Substitutions in an antibody Fv modelled against an HxlR-family transcriptional regulator

Target, an HxlR-family regulator from Acidobacteriaceae (possibly one domain of it): MGVSKKEISPCPIDVTLSVIDGRWKGTILWRLLDGPMRTNELRKSIPEITERMLLRHLREMTGAGILERHQEQGLPLKVHYSITPYGLTLVPVLDALCTWGREHLKRDLAT

Starting Fv: VH: EVQLVESGGGLVQPGGSLRLSCAASGFTFSSYRMSWVRQAPGKGPEWVANIDHLGILIHYVDSVKGRFTISRDNAKNSLYLQMNSLRAEDTAVYYCARNKKPGVDGMYWGQGTLVTVSS VL: DIQMTQSPSSLSASVGDRVTVTCRASEFIFDYLNWYQQKPGKAPKVLIYAADKLQSGVPSRFSGSGSGTDFTLTISSLQPEDFATYYCQQYLPFKSTFGQGTKLEIK

In silico complex, binder last:
Amino acid sequence: MGVSKKEISPCPIDVTLSVIDGRWKGTILWRLLDGPMRTNELRKSIPEITERMLLRHLREMTGAGILERHQEQGLPLKVHYSITPYGLTLVPVLDALCTWGREHLKRDLAT
Amino acid sequence: EVQLVESGGGLVQPGGSLRLSCAASGFTFSSYRMSWVRQAPGKGPEWVANIDHLGILIHYVDSVKGRFTISRDNAKNSLYLQMNSLRAEDTAVYYCARNKKPGVDGMYWGQGTLVTVSS
Amino acid sequence: DIQMTQSPSSLSASVGDRVTVTCRASEFIFDYLNWYQQKPGKAPKVLIYAADKLQSGVPSRFSGSGSGTDFTLTISSLQPEDFATYYCQQYLPFKSTFGQGTKLEIK
Repeated sequence: MGVSKKEISPCPIDVTLSVIDGRWKGTILWRLLDGPMRTNELRKSIPEITERMLLRHLREMTGAGILERHQEQGLPLKVHYSITPYGLTLVPVLDALCTWGREHLKRDLAT
Repeated sequence: EVQLVESGGGLVQPGGSLRLSCAASGFTFSSYRMSWVRQAPGKGPEWVANIDHLGILIHYVDSVKGRFTISRDNAKNSLYLQMNSLRAEDTAVYYCARNKKPGVDGMYWGQGTLVTVSS
Repeated sequence: DIQMTQSPSSLSASVGDRVTVTCRASEFIFDYLNWYQQKPGKAPKVLIYAADKLQSGVPSRFSGSGSGTDFTLTISSLQPEDFATYYCQQYLPFKSTFGQGTKLEIK
């Protein structure tokens, strides 16, 4: 009750950051651009990530609707993650950020 | 065994059109991003276009944008490249390619189909 | 677009030699780099993916190193079947580019 009037609505950039915030979320998304992947395939493709951190990010991104989790029936159980059509709408945004980051690194490397 | 078999290449005059097809087998086609890569005689490869596994995210090299259209039919395990307004510089072997999945394997290439654009 | 520059353009070497091919990206590409071997009349074959990961079935004499903008393919002891053209490829999502190639010839 008293939260709605005093609460400052997030700036649209803050909403975006809340969705992609996390050391590895961008990397996970980039890996999944090539298609659905199992959890162990994702972990192997990001050697620096711990399994605990990977699973946390996957849960958060799935909860945000960016990823979809698929569980196949049978033995052994196989879990795959894929980017949703909604998650694909983030791709141009991340591409722009990566382009800016690459240009920024050029300024450092020129020295 | 992964197989990518390209077809539809041939000799065409400048300004003409061709449609390339790629039949995929031996893997779950609908789970992979796919690409067309071309290689002109005596030159290195040049990526041409890619399409994501859902058919939503599509990109082209600038030199073909507006002239070429990549598409896929996941029910038929097929990738396509419609090439319009062909130019002499489009002469190349065109490869269908399955993009890698990181941490799994590298890019897989078909045998290629030759496109020659000449008067 | 990200340009990939290979060096040298060609090189002559003898069986048993250690050879090194380099590739430089015009922009930071992290580890999004493949190395390919191509023999005449054949499609390119991937040797190294993710800058330093050996593709299954590729002999261990091949190795890759580097990250960021500067990358190296090394053949530790050259064999007769290794005479070919070698390409690097950056594959950051969406647009990929290849180096111009390094032709490795027998001395």

In the starting model, the heavy chain covered target residues Leu33 to Met37, with heavy Arg33 forming a salt bridge to target Asp34, and reached a hydrophobic patch at target Pro85, Leu88 and Val91. The light chain met target Trp30, Arg31 and Leu33 and a helical face running from Val91 to Lys106. Residues were numbered sequentially along each chain, not by an antibody scheme. All structures and binding changes were computed from predicted interfaces, and none was measured. Each candidate was compared with its parent sequence, the best design up to that point.

With heavy Asp52Ser and light Leu92Met, binding was predicted to be poorer. The original residues had only grazed target Leu88 and Arg102, respectively. The candidate could not be placed reliably on the target, so contacts did not explain the loss.

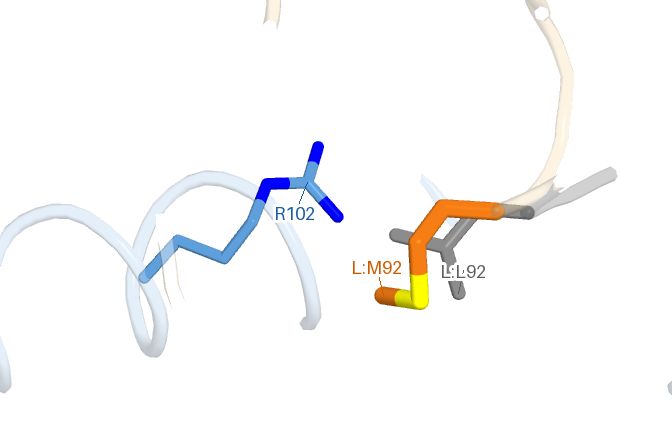
Light Leu92Met beside target Arg102, with the old side chain gray, the new one orange and the target residue blue. Here and below, any dashes link polar atoms that lie close in one sampled model; some don't hold up in repeat predictions, and the text doesn't count them.

The model gave reason to expect that heavy Ser31Asn, Leu54Met and Pro102Ala made binding much stronger. Heavy Met54 kept the contact with target Pro85 and added Leu88, plausibly because its longer, flexible side chain spanned more of the hydrophobic patch. Heavy Ala102 still lay against target Arg31 but gave up proline's contacts with Asp34 and Met37, while heavy Lys100 gained a salt bridge to target Asp34. Heavy Asn31 remained peripheral. No single substitution could be credited, and all three entered the parent sequence.

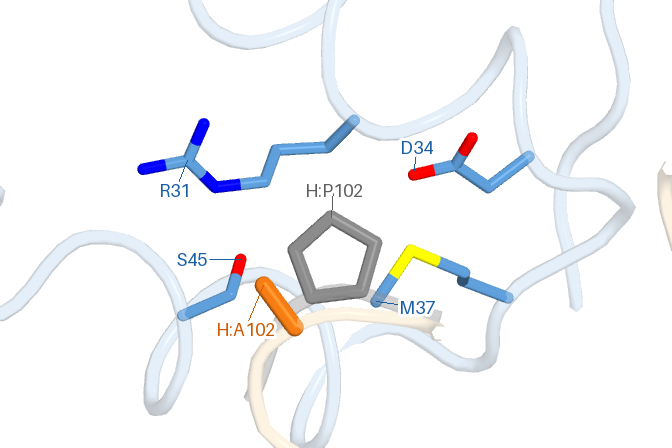
Heavy Pro102Ala with target Arg31, Asp34, Met37 and Ser45.

When heavy Arg33Tyr, heavy His53Tyr and light Pro93Tyr were made, predicted recognition deteriorated sharply. Heavy Arg33 had paired with target Asp34, heavy His53 had rested on target Gly35 and Pro36, and light Pro93 on target Trp30. No dependable pose emerged, although tyrosine's inability to form arginine's salt bridge offered one possible cause.

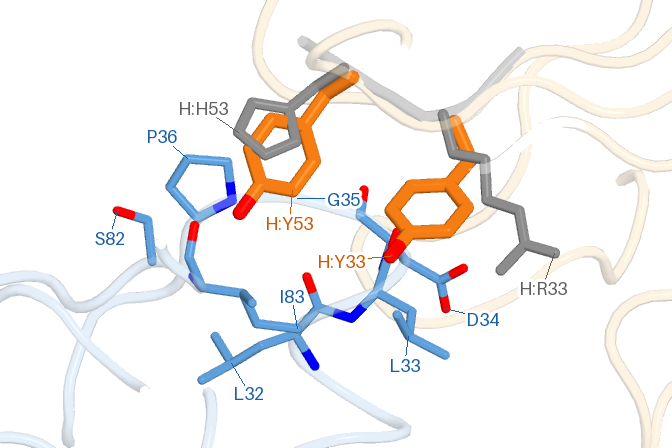
Heavy His53Tyr and Arg33Tyr laid onto the parent's pose, with target Leu32 to Pro36, Ser82 and Ile83.

For light Phe28Tyr and Leu92Phe, the computed verdict was impairment. Light Tyr28 preserved the contact with target Leu105, and light Phe92 reached target Trp30 where leucine had only skimmed Arg102. Light Glu27, however, no longer lay against target Lys106. A new aromatic contact was thus not enough to improve the design.

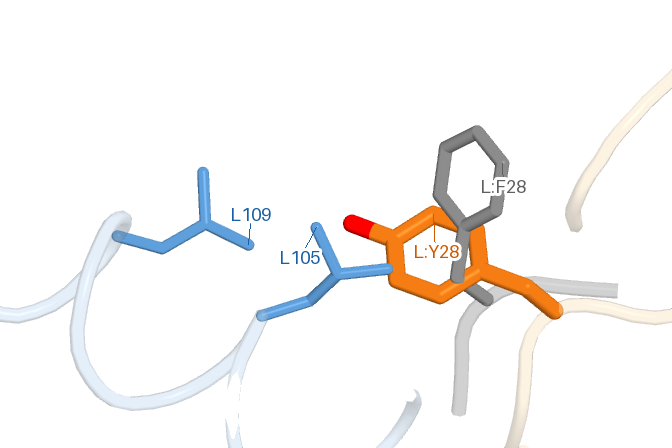
Light Phe28Tyr with target Leu105 and Leu109.

With heavy Asn31Asp, Tyr32Phe and Gly103Tyr introduced, predicted affinity fell steeply. Heavy Asn31 and Tyr32 had sat at the edge of target Asp34, and heavy Gly103 had brushed target Ser45. The candidate's placement was uncertain. An added negative charge near target Asp34, or a bulky ring replacing a loop glycine, may have been responsible.

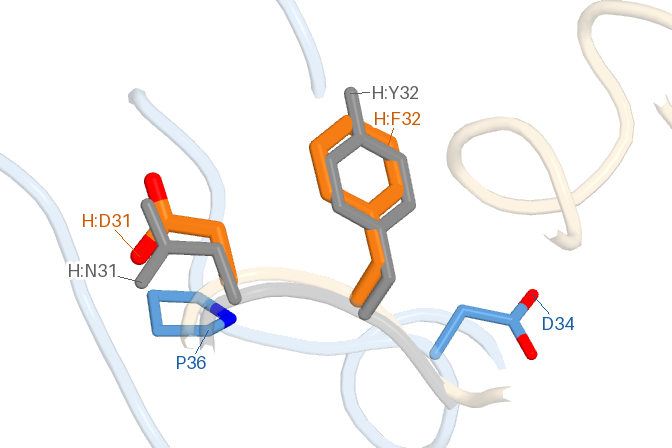
Heavy Asn31Asp and Tyr32Phe with target Asp34 and Pro36.

With heavy Gly103Leu, light Tyr32Ala and light Leu92Tyr, binding was expected to be far poorer. The parent residues had made only marginal contacts, respectively with target Ser45, with Trp30 and Arg31, and with Arg102. The model found no convincing arrangement. This second loss involving heavy Gly103 suggested, without proving, that the loop needed glycine's small size or backbone freedom.

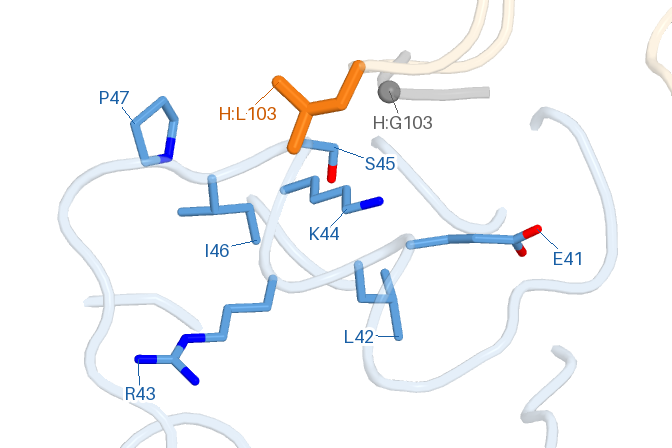
Heavy Gly103Leu laid onto the parent's pose, with target Glu41 to Pro47.

There was reason to expect that light Tyr32Leu and Phe94Tyr made binding weaker. Light Leu32 lost tyrosine's faint contacts with target Trp30 and Arg31. Light Tyr94 retained target Leu33, Val91 and Asp95 but, unlike phenylalanine, missed Trp30. Poorer coverage of that tryptophan was a plausible shared cause.

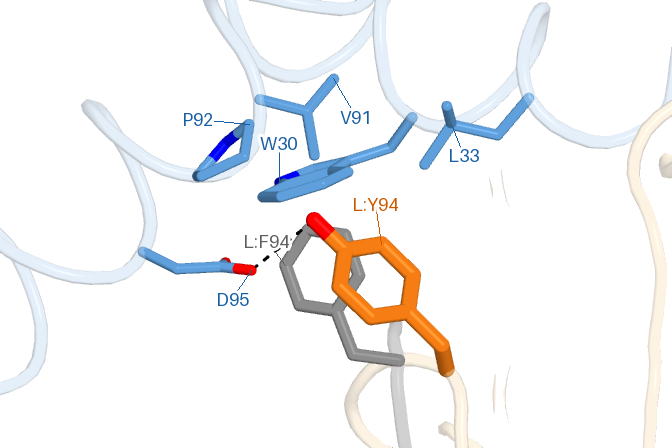
Light Phe94Tyr with target Trp30, Leu33, Val91, Pro92 and Asp95.

When heavy Asp52Asn and Leu57Arg were made, modelled recognition deteriorated greatly. Heavy Asp52 had scarcely met target Leu88, whereas heavy Leu57 had nestled against target Leu88 and Val91. The new contacts could not be assigned, but a charged arginine probably suited this nonpolar surface poorly.

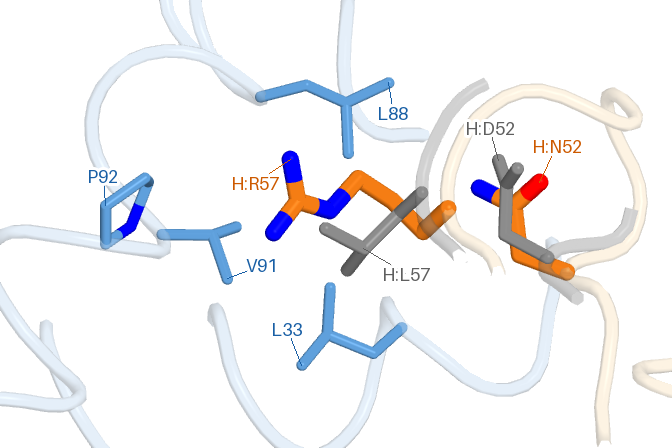
Heavy Leu57Arg and Asp52Asn with target Leu33, Leu88, Val91 and Pro92.

For heavy Lys100Tyr and light Pro93Tyr, the predicted verdict was impaired binding. Heavy Tyr100 traded the salt bridge with target Asp34 for a glancing contact. Light Tyr93 kept target Trp30 and added Arg102, light Tyr32 settled against target Arg31, and light Leu92 gained a backbone hydrogen bond to target Trp30. Light Glu27 also escaped the like charge of target Glu103. The lost salt bridge may have outweighed all these gains.

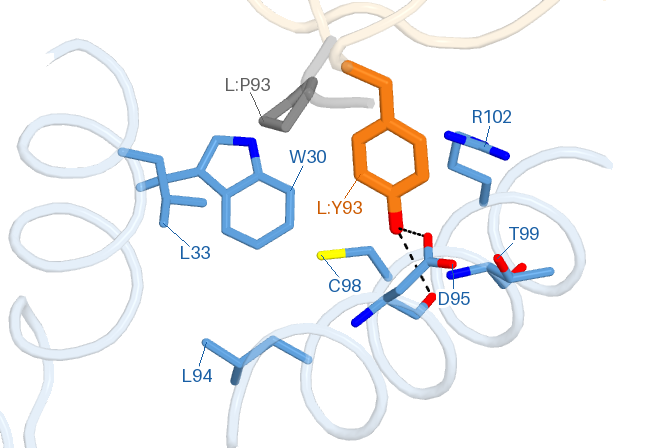
Light Pro93Tyr with target Trp30, Leu33, Leu94, Asp95, Cys98, Thr99 and Arg102.

With heavy Asn31Gly and Val104Thr introduced, computed affinity fell markedly. Heavy Gly31 stayed as peripheral as asparagine, but heavy Thr104 lost valine's contact with target Glu41. Although light Pro93 gained target Leu33, the bridge from heavy Lys100 to target Asp34 disappeared. That pairing therefore seemed sensitive to changes in the surrounding loops.

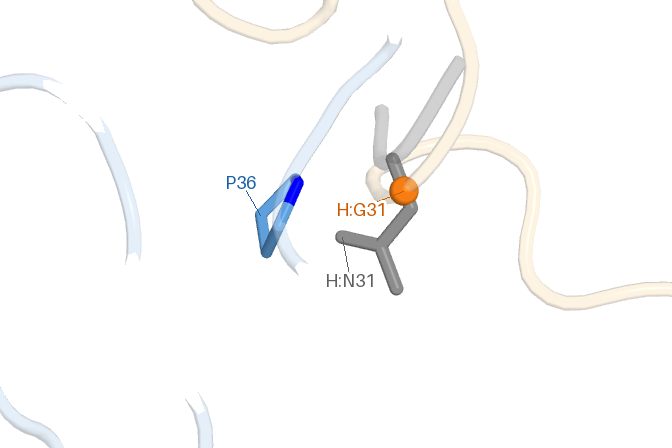
Heavy Asn31Gly with target Pro36.

With heavy Gly103Asp, heavy Val104Leu and light Glu27Gln, binding was predicted to be much poorer. In the parent sequence, heavy Gly103 and Val104 had faced target Ser45 and Glu41, while light Glu27 had formed salt bridges to target Arg102 and Lys106. No trustworthy pose was obtained, so disruption of the heavy loop could not be separated from loss of the light-chain charge.

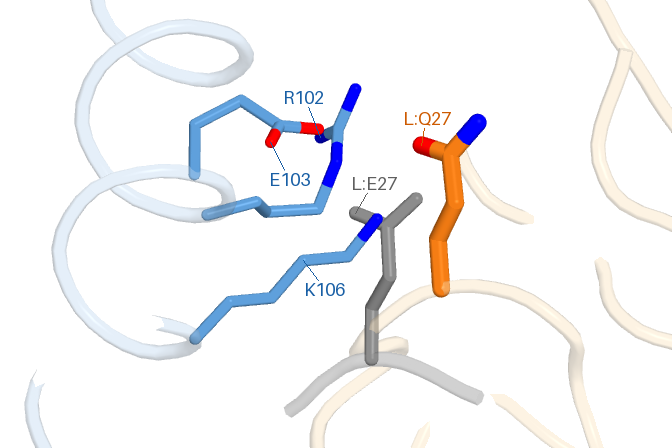
Light Glu27Gln with target Arg102, Glu103 and Lys106.

Heavy Tyr32Ala, heavy Leu57Ile and light Phe28Leu were expected to make binding far weaker. Heavy Tyr32 had bordered target Asp34, heavy Leu57 had covered target Leu88 and Val91, and light Phe28 had leaned on target Leu105. The complex was too uncertain to interpret, though removing aromatic rings or shifting a side-chain branch may have spoiled the fit.

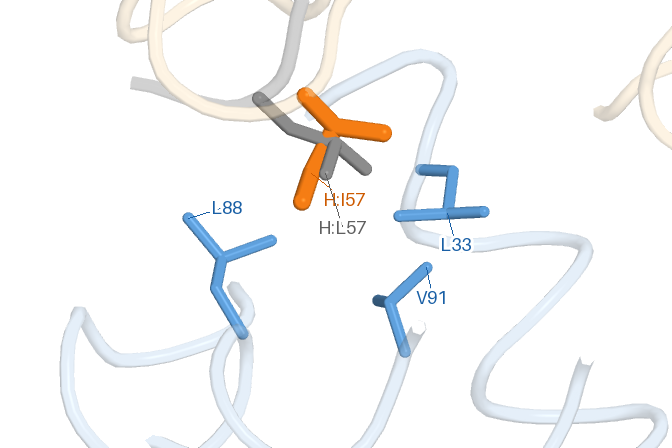
Heavy Leu57Ile with target Leu33, Leu88 and Val91.

When heavy Met54Leu and light Glu27Gln were made, predicted recognition deteriorated. The restored heavy Leu54 held target Pro85 but no longer reached Leu88. Light Gln27 replaced the salt bridges to target Arg102 and Lys106 with a hydrogen bond to Arg102. Either loss could have outweighed the relief of repulsion from target Glu103.

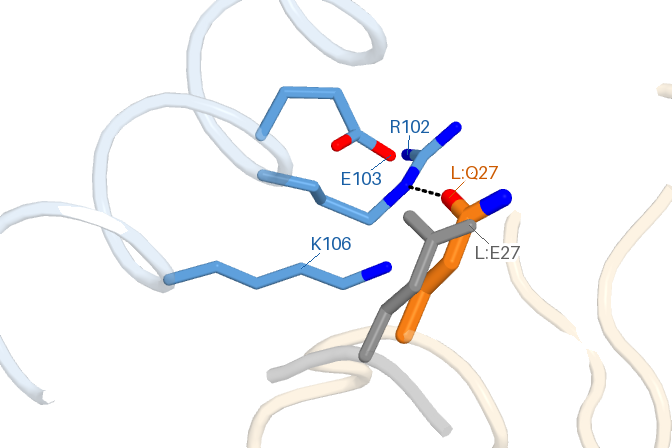
Light Glu27Gln alongside target Arg102, Glu103 and Lys106.

For heavy Arg33Ile, heavy Ile56Val and light Phe94Leu, the computed verdict was severe impairment. All three parent residues had been well engaged: heavy Arg33 with target Leu33 and Asp34, heavy Ile56 with target Pro85 and Leu88, and light Phe94 with target Trp30, Leu33, Val91 and Asp95. The binding mode was unresolved, perhaps because a charge and hydrophobic bulk were removed together.

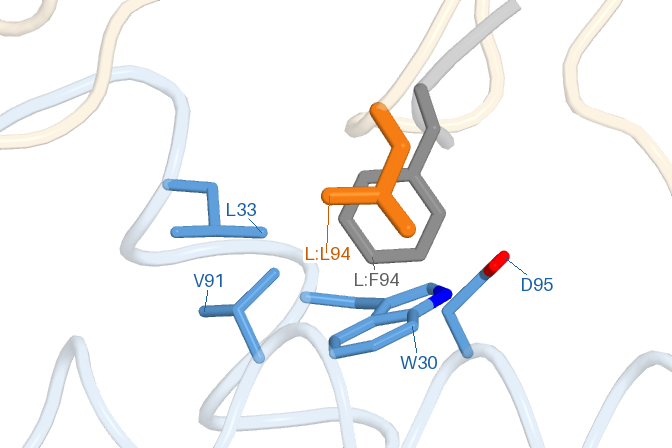
Light Phe94Leu with target Trp30, Leu33, Val91 and Asp95.

With light Tyr91Asp and Leu92Gln introduced, predicted affinity rose. Neither residue at light position 91 contacted the target consistently, and light Gln92 only added a faint contact with target Trp30 to that with Arg102. Elsewhere, light Asp31 gained a salt bridge to target Arg31 and light Pro93 reached target Leu33, while light Glu27 stopped resting on target Lys106. The benefit was probably indirect, through adjustment of the light-chain loops. Both substitutions were kept.

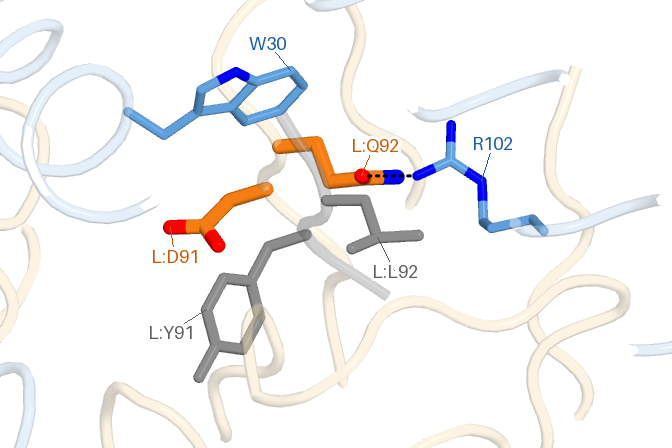
Light Leu92Gln and Tyr91Asp with target Trp30 and Arg102.

The best design overall carried heavy Ser31Asn, Leu54Met and Pro102Ala with light Tyr91Asp and Leu92Gln. It was predicted to bind far better than the starting Fv, and its interface was modelled with moderate confidence.

Final Fv: VH: EVQLVESGGGLVQPGGSLRLSCAASGFTFSNYRMSWVRQAPGKGPEWVANIDHMGILIHYVDSVKGRFTISRDNAKNSLYLQMNSLRAEDTAVYYCARNKKAGVDGMYWGQGTLVTVSS VL: DIQMTQSPSSLSASVGDRVTVTCRASEFIFDYLNWYQQKPGKAPKVLIYAADKLQSGVPSRFSGSGSGTDFTLTISSLQPEDFATYYCQQDQPFKSTFGQGTKLEIK

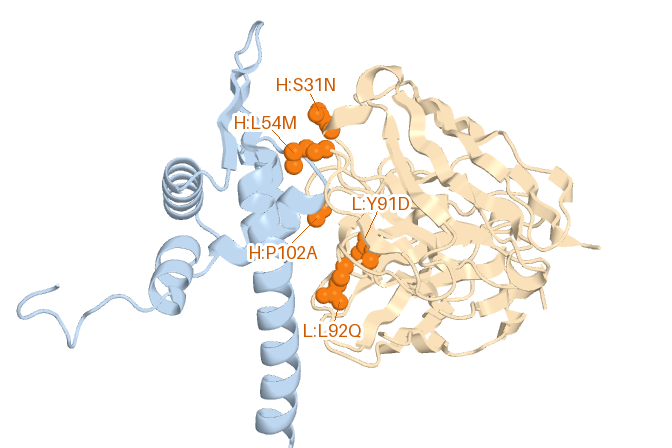
The whole final complex, with the target pale blue, the Fv pale orange and side chains that differ from the start as orange spheres.

Taken together, the predictions favored positive charges at heavy Arg33 and Lys100 around target Asp34, with heavy His53 and Lys101 on the adjoining target loop. They favored nonpolar side chains, heavy Met54 and Ile56, over target Pro85 and Leu88, and a compact heavy loop of Ala102, Gly103 and Val104. In the light chain, the preferred arrangement placed the rings of Tyr32, Pro93 and Phe94 around target Trp30, Phe28 on target Leu105 and acidic Asp31 opposite target Arg31, with polar residues at light positions 91 and 92.

The predictions argued against removing the charges that paired with target Asp34, enlarging heavy Gly103 or shrinking the aromatic residues at light positions 28, 32 and 94. Replacing heavy Leu57 or light Glu27 also accompanied losses, although their earlier favorable contacts were not evident in the final model. Because every candidate combined substitutions, these preferences for individual positions remained inferences.